Fitting a nanobody to the helices of an anti-anti-sigma factor

A protein surface that mixes oily and polar side chains poses an awkward chemical problem. A binder gains by hiding the oily ones from water, but pays for every charge or hydroxyl group that it buries without a partner. The site here, a mostly helical face of an anti-anti-sigma factor from Methanobacterium, is such a mixture, with leucine, isoleucine and phenylalanine lying among serine and arginine.

The target: MKITEKIDDNICKLFLDGKLHAYHSIELEKCVNRVIHSGCTCLLLNFKGVDYISSSGLRVVLSSLKQLKKSGGKMVLSNLHPYVMEVFEISGFKQIFEIYGSEEEALKSFEV

The starting nanobody: QVQLQESGGGLVMTGGSLRLSCAVSGRTDDIFLVAWFRQAPGKEREFVSGMNWEVDYTYSADSVKDRFTISRDKTKNTVYLQMNSLKPEDTAVYYCAAAEEFVADRYRRPSGYDYWGQGTQVTVSS

Modelled complex:
Amino acid sequence: MKITEKIDDNICKLFLDGKLHAYHSIELEKCVNRVIHSGCTCLLLNFKGVDYISSSGLRVVLSSLKQLKKSGGKMVLSNLHPYVMEVFEISGFKQIFEIYGSEEEALKSFEV
Amino acid sequence: QVQLQESGGGLVMTGGSLRLSCAVSGRTDDIFLVAWFRQAPGKEREFVSGMNWEVDYTYSADSVKDRFTISRDKTKNTVYLQMNSLKPEDTAVYYCAAAEEFVADRYRRPSGYDYWGQGTQVTVSS
Repeated sequence: MKITEKIDDNICKLFLDGKLHAYHSIELEKCVNRVIHSGCTCLLLNFKGVDYISSSGLRVVLSSLKQLKKSGGKMVLSNLHPYVMEVFEISGFKQIFEIYGSEEEALKSFEV
Repeated sequence: QVQLQESGGGLVMTGGSLRLSCAVSGRTDDIFLVAWFRQAPGKEREFVSGMNWEVDYTYSADSVKDRFTISRDKTKNTVYLQMNSLKPEDTAVYYCAAAEEFVADRYRRPSGYDYWGQGTQVTVSS
């Protein structure tokens, strides 16, 4: 898995590319920790490049949400492939997150 | 290792209620799902109700979803099955099970679960 970061003030975008399973979930967790400590209060996880997610991947996404909320921030997801969205639905994770079809829609959610 | 211990089974009249408990101990950090299964005499073990360990999400078999409710006490690592409006066909040994992995085509099947309790008998009489 490859993670690309784009930071603009308090808004941080993480572009995830590849499979999000046990091995790569550690890398995502480290990236989230780093961006929070750099002052990120609005985090977008862009799933356009994600074609697979395991239960370990789901746990890291949930942990990232909890960590953002603890620091007073907000996390949203965008661009989930149909298969990945289905995994979120049947695992019960869809109800936990704000999920948008596009990056543009997700970024608008950071506007009050 | 994860250890599961069921309790709360017994004899109850048709229309009555019973609450089963499943104490979850050991290395619980690895658990993703907890579920109740049941096995009536001469039948296969069947799914009753389950929940995600990490988030507040539950799922139930259609035959029980209006009568049975699964829940968790996070402070005690205990999972409950509240059974209302009990019928004779609910008579079975009830098993608590836990899974470390979510498998989309197996989360409602015994093969999707790694750890099992020894079971508790529920008998519903007329």

Every structure and outcome below is computed, and none has been confirmed by experiment. Each step mutates the parent, meaning the best design so far. Residues belong to the nanobody unless marked as the target's, and numbering runs sequentially along each chain instead of following an antibody scheme. CDR1, CDR2 and CDR3 are the nanobody's binding loops.

Step 1 is F32Y+E101D, adding a hydroxyl in CDR1 and shortening an acid in CDR3. The starting design has no reliable placement on the target, so the old contacts are unknown. The way I see it, the pair is a predicted loss for binding. The variant cannot be placed either, which leaves no contacts to explain the result.

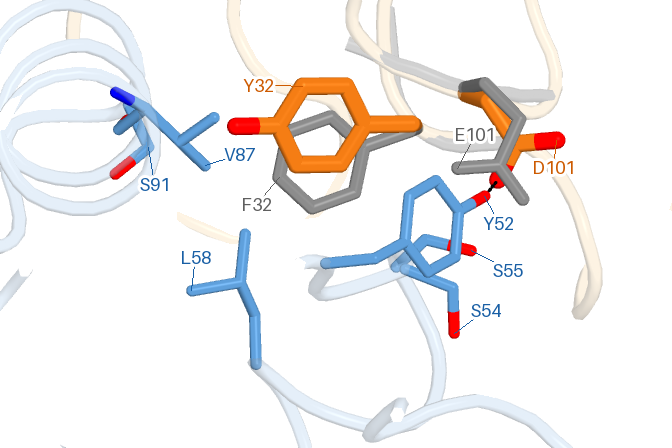
F32Y+E101D near target S55, L58 and S91, with old side chains in gray, new ones in orange and target residues in blue. These views use one predicted model apiece and draw its polar contacts as dashes; some don't hold up in repeat predictions, and the text doesn't count them.

Step 2, F32W+A104F, enlarges side chains in CDR1 and CDR3, again with no known contacts to start from. Predicted affinity is compromised. The extra aromatic bulk brings no trustworthy pose, and the starting design remains the parent.

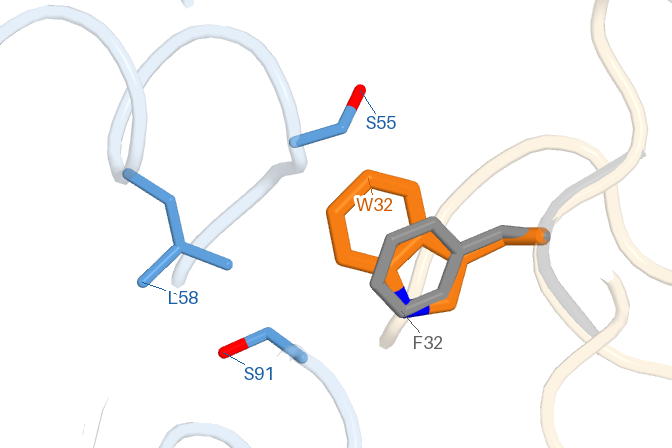
F32W near target S55, L58 and S91.

Step 3, E100L+V103S+A104P, changes three CDR3 residues whose partners are likewise unknown. The prediction is that it may render the binder more potent than its parent. A credible pose appears, with P104 resting against target I90, L100 grazing target S55 and R59, and S103 making no lasting contact. Proline restricts the backbone and may help shape the loop, though no single mutation can take the credit. All three are carried forward.

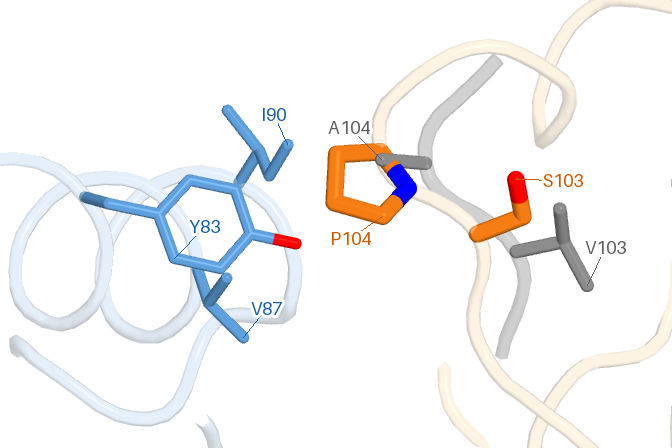
V103S+A104P with target Y83, V87 and I90.

Step 4 is N52L+E101Y+F102N. In the parent, N52 in CDR2 hydrogen bonds to the backbone of target S91, and E101 to target S55. F102 lies against target V87, I90 and S91 while its backbone bonds to target S55. With these mutations in place, modelled binding is far weaker, and the pose becomes uncertain. The chemistry is probably backwards: leucine's side chain cannot hydrogen bond, and asparagine makes poor cover for an oily patch.

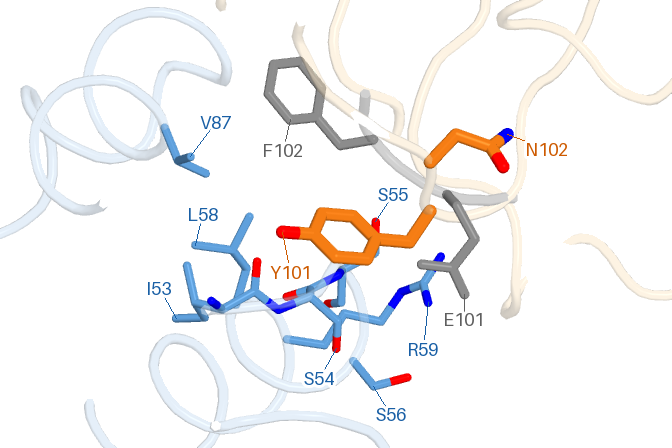
E101Y+F102N near target S54, S55 and V87.

Step 5, N52A+E101Q, alters the same hydrogen-bonding partners of target S91 and S55 but leaves F102 alone. I read the prediction as a large loss for binding. No dependable pose remains. Glutamine can still hydrogen bond and alanine's side chain cannot, so I suspect N52A, although the lost charge at 101 may also matter.

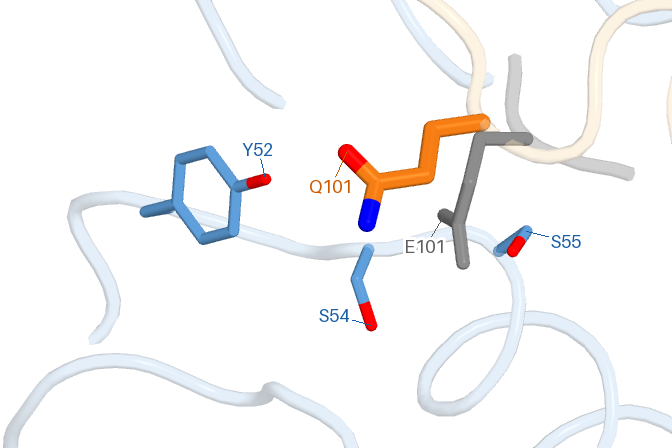
E101Q with target Y52, S54 and S55.

Step 6, N52Y+Y107L, replaces the asparagine bonded to target S91 and a CDR3 tyrosine that leans on target I90. Computed affinity falls into the compromised class, with no clear placement. Tyrosine may be too long to reproduce asparagine's bond, and leucine may cover less of the target than the ring does.

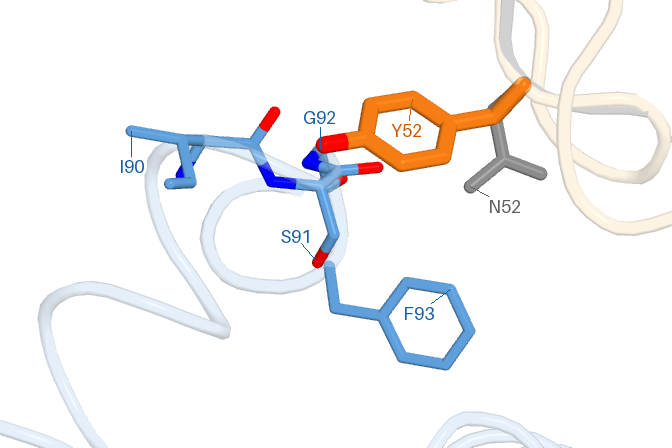
N52Y near target I90, S91, G92 and F93.

Step 7 is I31Y+Y57T. I31 in CDR1 only brushes target R59, while Y57 in CDR2 covers target S91 and G92. The pair is expected to make the binder less potent. Backbone-mediated hydrogen bonds appear from Y31 to target R59 and from L100 and E101 to target S55, but T57 touches only target G92, and P104 shifts from target I90 to target Y83. Lost packing may outweigh the added bonds, though the contacts do not settle it.

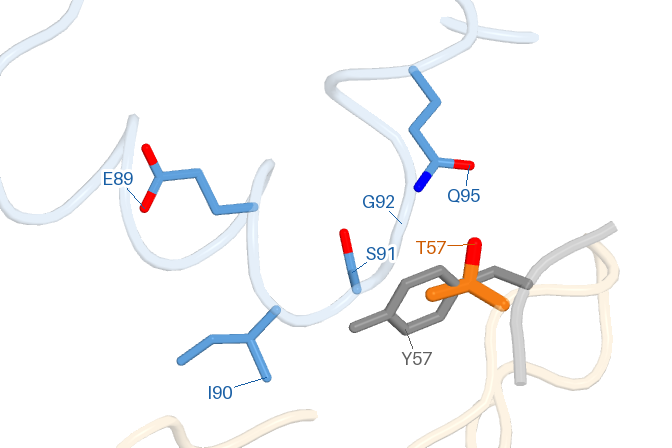
Y57T with target S91, G92 and Q95.

Step 8, I31R+N52Y, changes the light contact with target R59 and the bond to target S91. With both in place, predicted binding is much weaker than the parent's, and no pose is convincing. An arginine beside the target's arginine could be repelled, and position 52 again loses its compact amide.

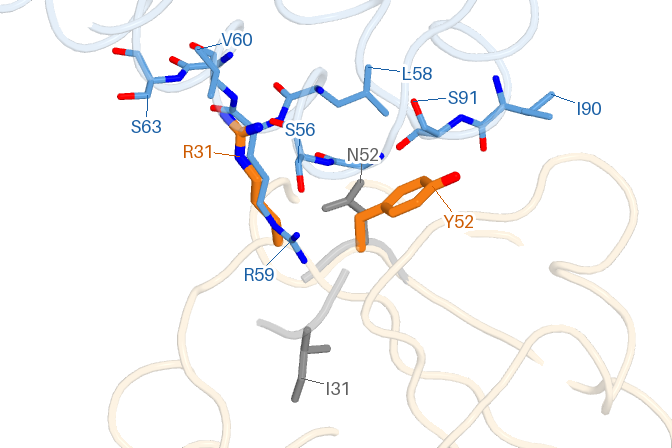
I31R+N52Y near target R59, L62 and S91.

Step 9 is I31F+F32Y+F102K. I31 skims target R59, F32 nestles among target S55, L58, R59, S91 and F93, and F102 covers target V87, I90 and S91. As I see it, this is a heavy loss for modelled binding. The variant has no reliable placement. Burying a hydroxyl and a charge where two plain rings sit is a likely cost.

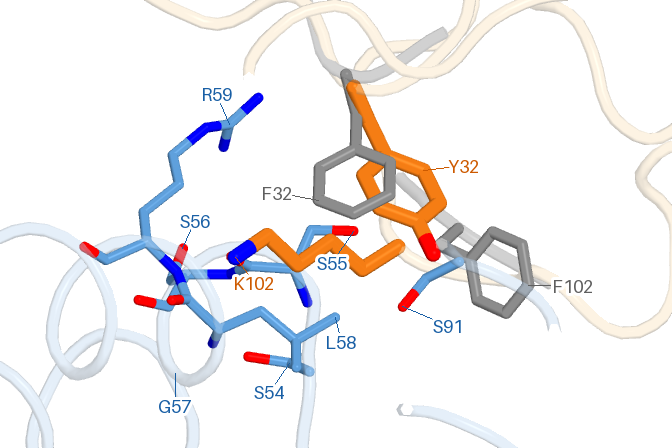
F32Y+F102K near target S55, L58, R59 and S91.

Step 10, L100F+E101D, enlarges a residue that grazes target S55 and R59 and shortens the acid bonded to target S55. Predicted affinity is essentially unaltered. F100 makes the same faint contacts and D101 keeps the hydrogen bond, which suggests some tolerance for size here. The step 3 design stays the parent.

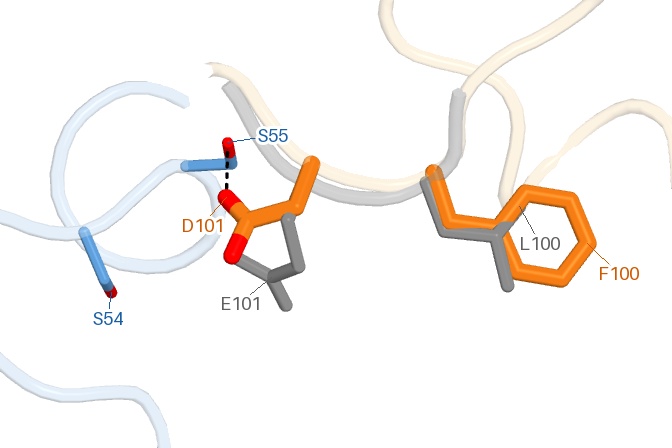
L100F+E101D with target S54 and S55.

Step 11, I31L+Y57K, returns to the residues that brush target R59 and cover target S91 and G92. By the prediction, it may render the binder more potent. The L31 backbone bonds to target R59, and K57 keeps contact with target G92. P104 leaves target I90, but Y59 gains bonds to the backbone of target I90 and S91, and E101 to that of target S55. Step 7 shows several similar shifts without the Y59 bonds, so those may be the difference. This design becomes the parent.

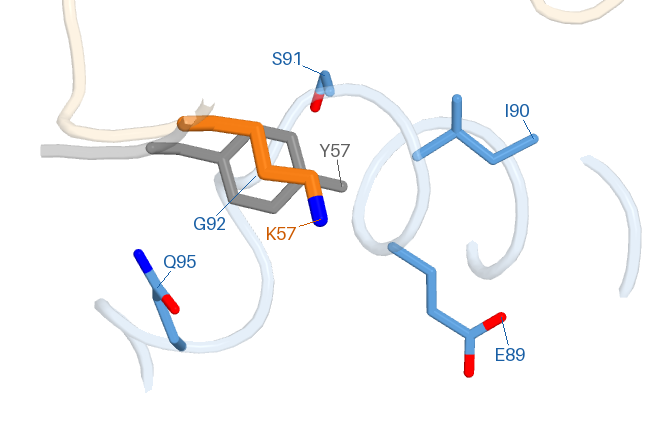
Y57K with target I90, S91 and G92.

Step 12, L31I+Y107S, restores isoleucine where the backbone bonds to target R59 and removes the ring lying on target I90. With these in place, computed binding is far weaker, and the pose is unresolved. Both replacements of Y107 so far come with losses, hinting that its ring matters, but neither is made alone.

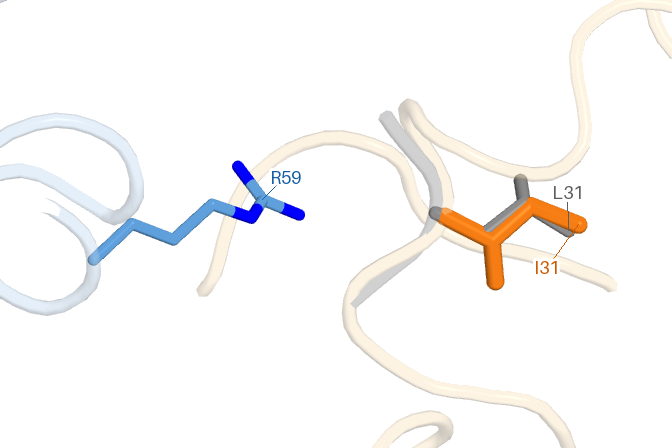
L31I beside target R59.

Step 13 is V55I+Y59F, both in CDR2. V55 sits against target G92, F93 and I96, while Y59 touches target I90 and bonds to the backbone of target I90 and S91. I take this as a large predicted loss for binding, with no secure pose. Phenylalanine lacks the hydroxyl that presumably makes those bonds, and isoleucine's extra carbon may crowd a snug fit.

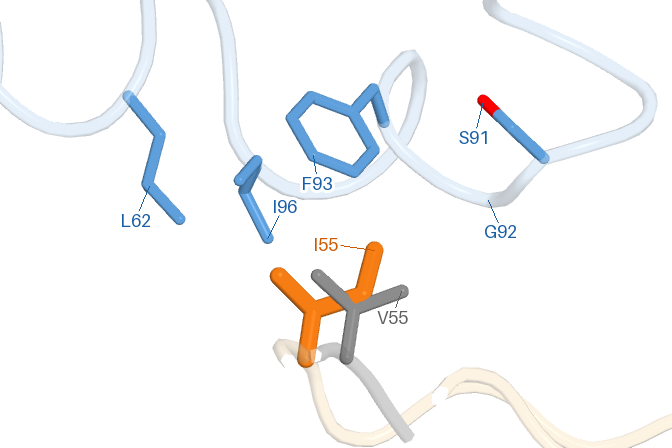
V55I with target L62, G92, F93 and I96.

Step 14, D30I+F32Y, changes a CDR1 acid whose backbone bonds to target R59 and the ring now seated among target S55, L58, S91 and F93. Expected affinity is severely compromised, and the binder cannot be placed with confidence. The ring's niche may have no room for a hydroxyl, and removing the acid may weaken attraction to the target's arginine.

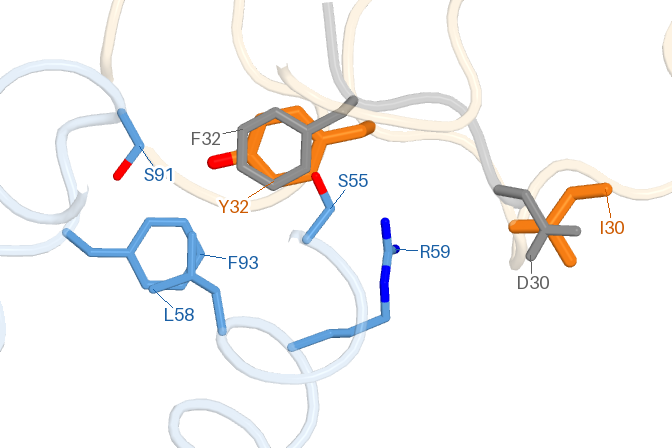
D30I+F32Y with target L58, R59 and F93.

Step 15 is L31F+D56G. L31 bonds through its backbone to target R59, and D56 in CDR2 just reaches target Q95. The pair is predicted to leave the binder far less potent. No firm pose emerges, and the old contacts explain little, though glycine might loosen the loop.

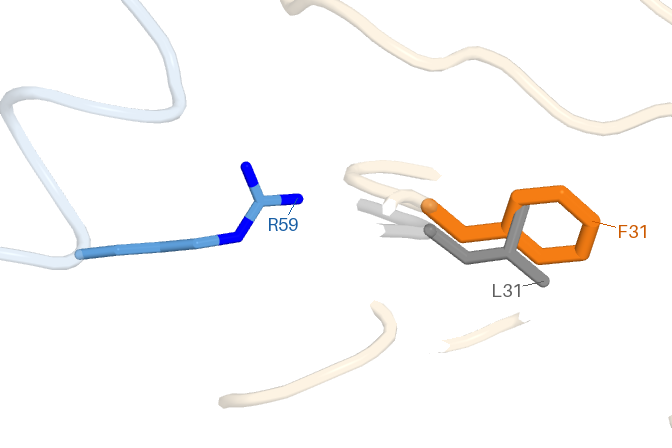
L31F beside target R59.

Step 16, F32Y+V55E, alters two residues that both touch target F93, with F32 also against target L58 and V55 against target I96. With the pair in place, modelled binding is much weaker, and the placement is doubtful. Both mutations bring polar groups to hydrophobic surface, where shedding water probably goes unrewarded.

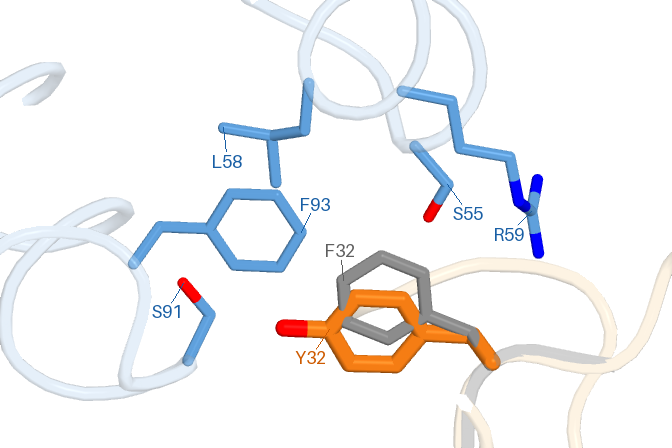
F32Y near target S55, L58 and F93.

Step 17, L31Y+K57R+F102M, changes the residue bonded to target R59, the lysine on target G92, and the ring over target V87, I90 and S91. To my eye, the prediction is a loss for binding. Y31 keeps its backbone bond and R57 adds contact with target S91, but M102 retains only the packing on target V87 and I90, losing the bond to target S55. The bonds from D30 to target R59 and from Y59 to target S91 also go. Flexible methionine may brace the interface less well than a ring.

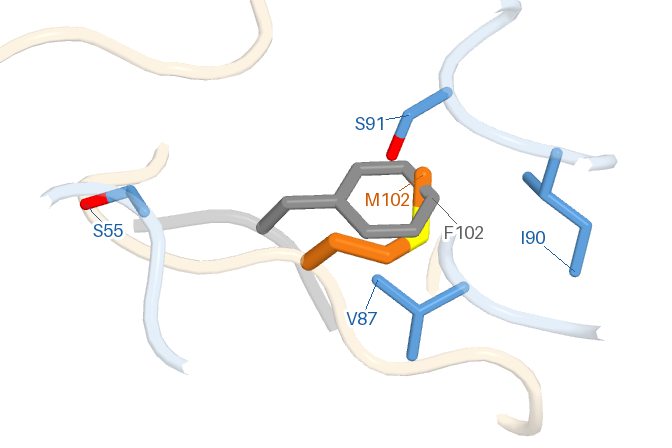
F102M with target S55, V87, I90 and S91.

Step 18, still from the step 11 parent, is E54L+K57Y. E54 in CDR2 forms a salt bridge with target R59, and K57 rests on target G92. Predicted affinity is greatly improved, and both mutations are kept. L54 lies against target R59 and L62, and the restored Y57 spans target S91, G92 and Q95.

Nearby, F32 trades target S91 for target R59, V55 trades target G92 for target L62, E101 settles against target S55, and L31 loses its backbone bond. Exposed salt bridges often earn little because water competes for both charges, so leucine may do better by covering the arginine's carbon stem and the neighboring leucine. Its share cannot be separated from the tyrosine's.

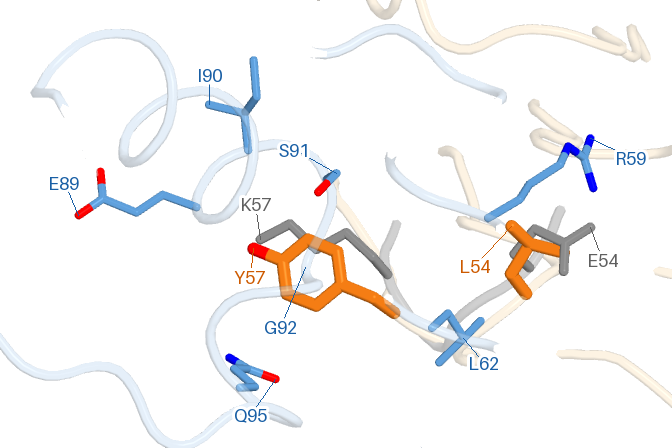
E54L+K57Y with target R59, L62, S91, G92 and Q95.

The step 18 design is the best overall. It carries I31L+E54L+E100L+V103S+A104P, has a confidently modelled interface, and is predicted to bind far better than the start.

Its sequence: QVQLQESGGGLVMTGGSLRLSCAVSGRTDDLFLVAWFRQAPGKEREFVSGMNWLVDYTYSADSVKDRFTISRDKTKNTVYLQMNSLKPEDTAVYYCAAALEFSPDRYRRPSGYDYWGQGTQVTVSS

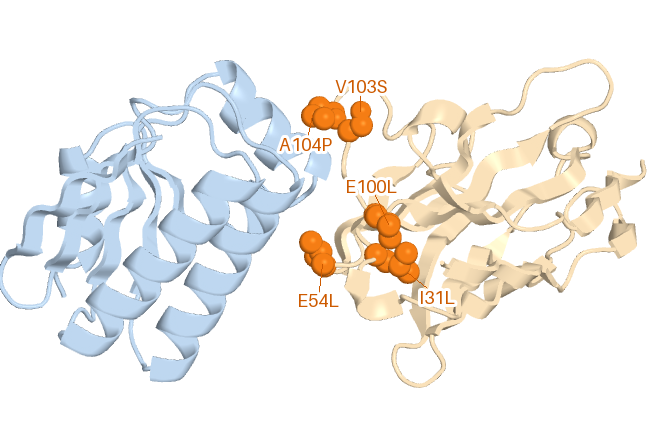
The whole final complex, with the target in pale blue, the binder in pale orange and side chains that differ from the start as orange spheres.

What the predictions favor is close-fitting hydrophobic cover, held in register by hydrogen bonds that involve the backbone. They favor phenylalanine at 32 against target L58 and F93, and at 102 against target V87 and I90, with P104 and Y107 alongside. In CDR2 they favor leucine at 54 and valine at 55 around target L62, a tyrosine at 57 over target G92, and a compact asparagine at 52 for the backbone of target S91. The backbones of D30 and L100 hold target R59, and that of F102 holds target S55.

The predictions argue against added polarity at 32, 55 or 102, extra bulk at 32 or 55, and replacing N52, Y59 or Y107, while positions 100 and 101 seem to allow some change in size. Because the mutations always come in groups, each of these preferences is an inference. Together they suggest choosing side chains for how well they fit the target's oily surface, even where that means giving up a salt bridge.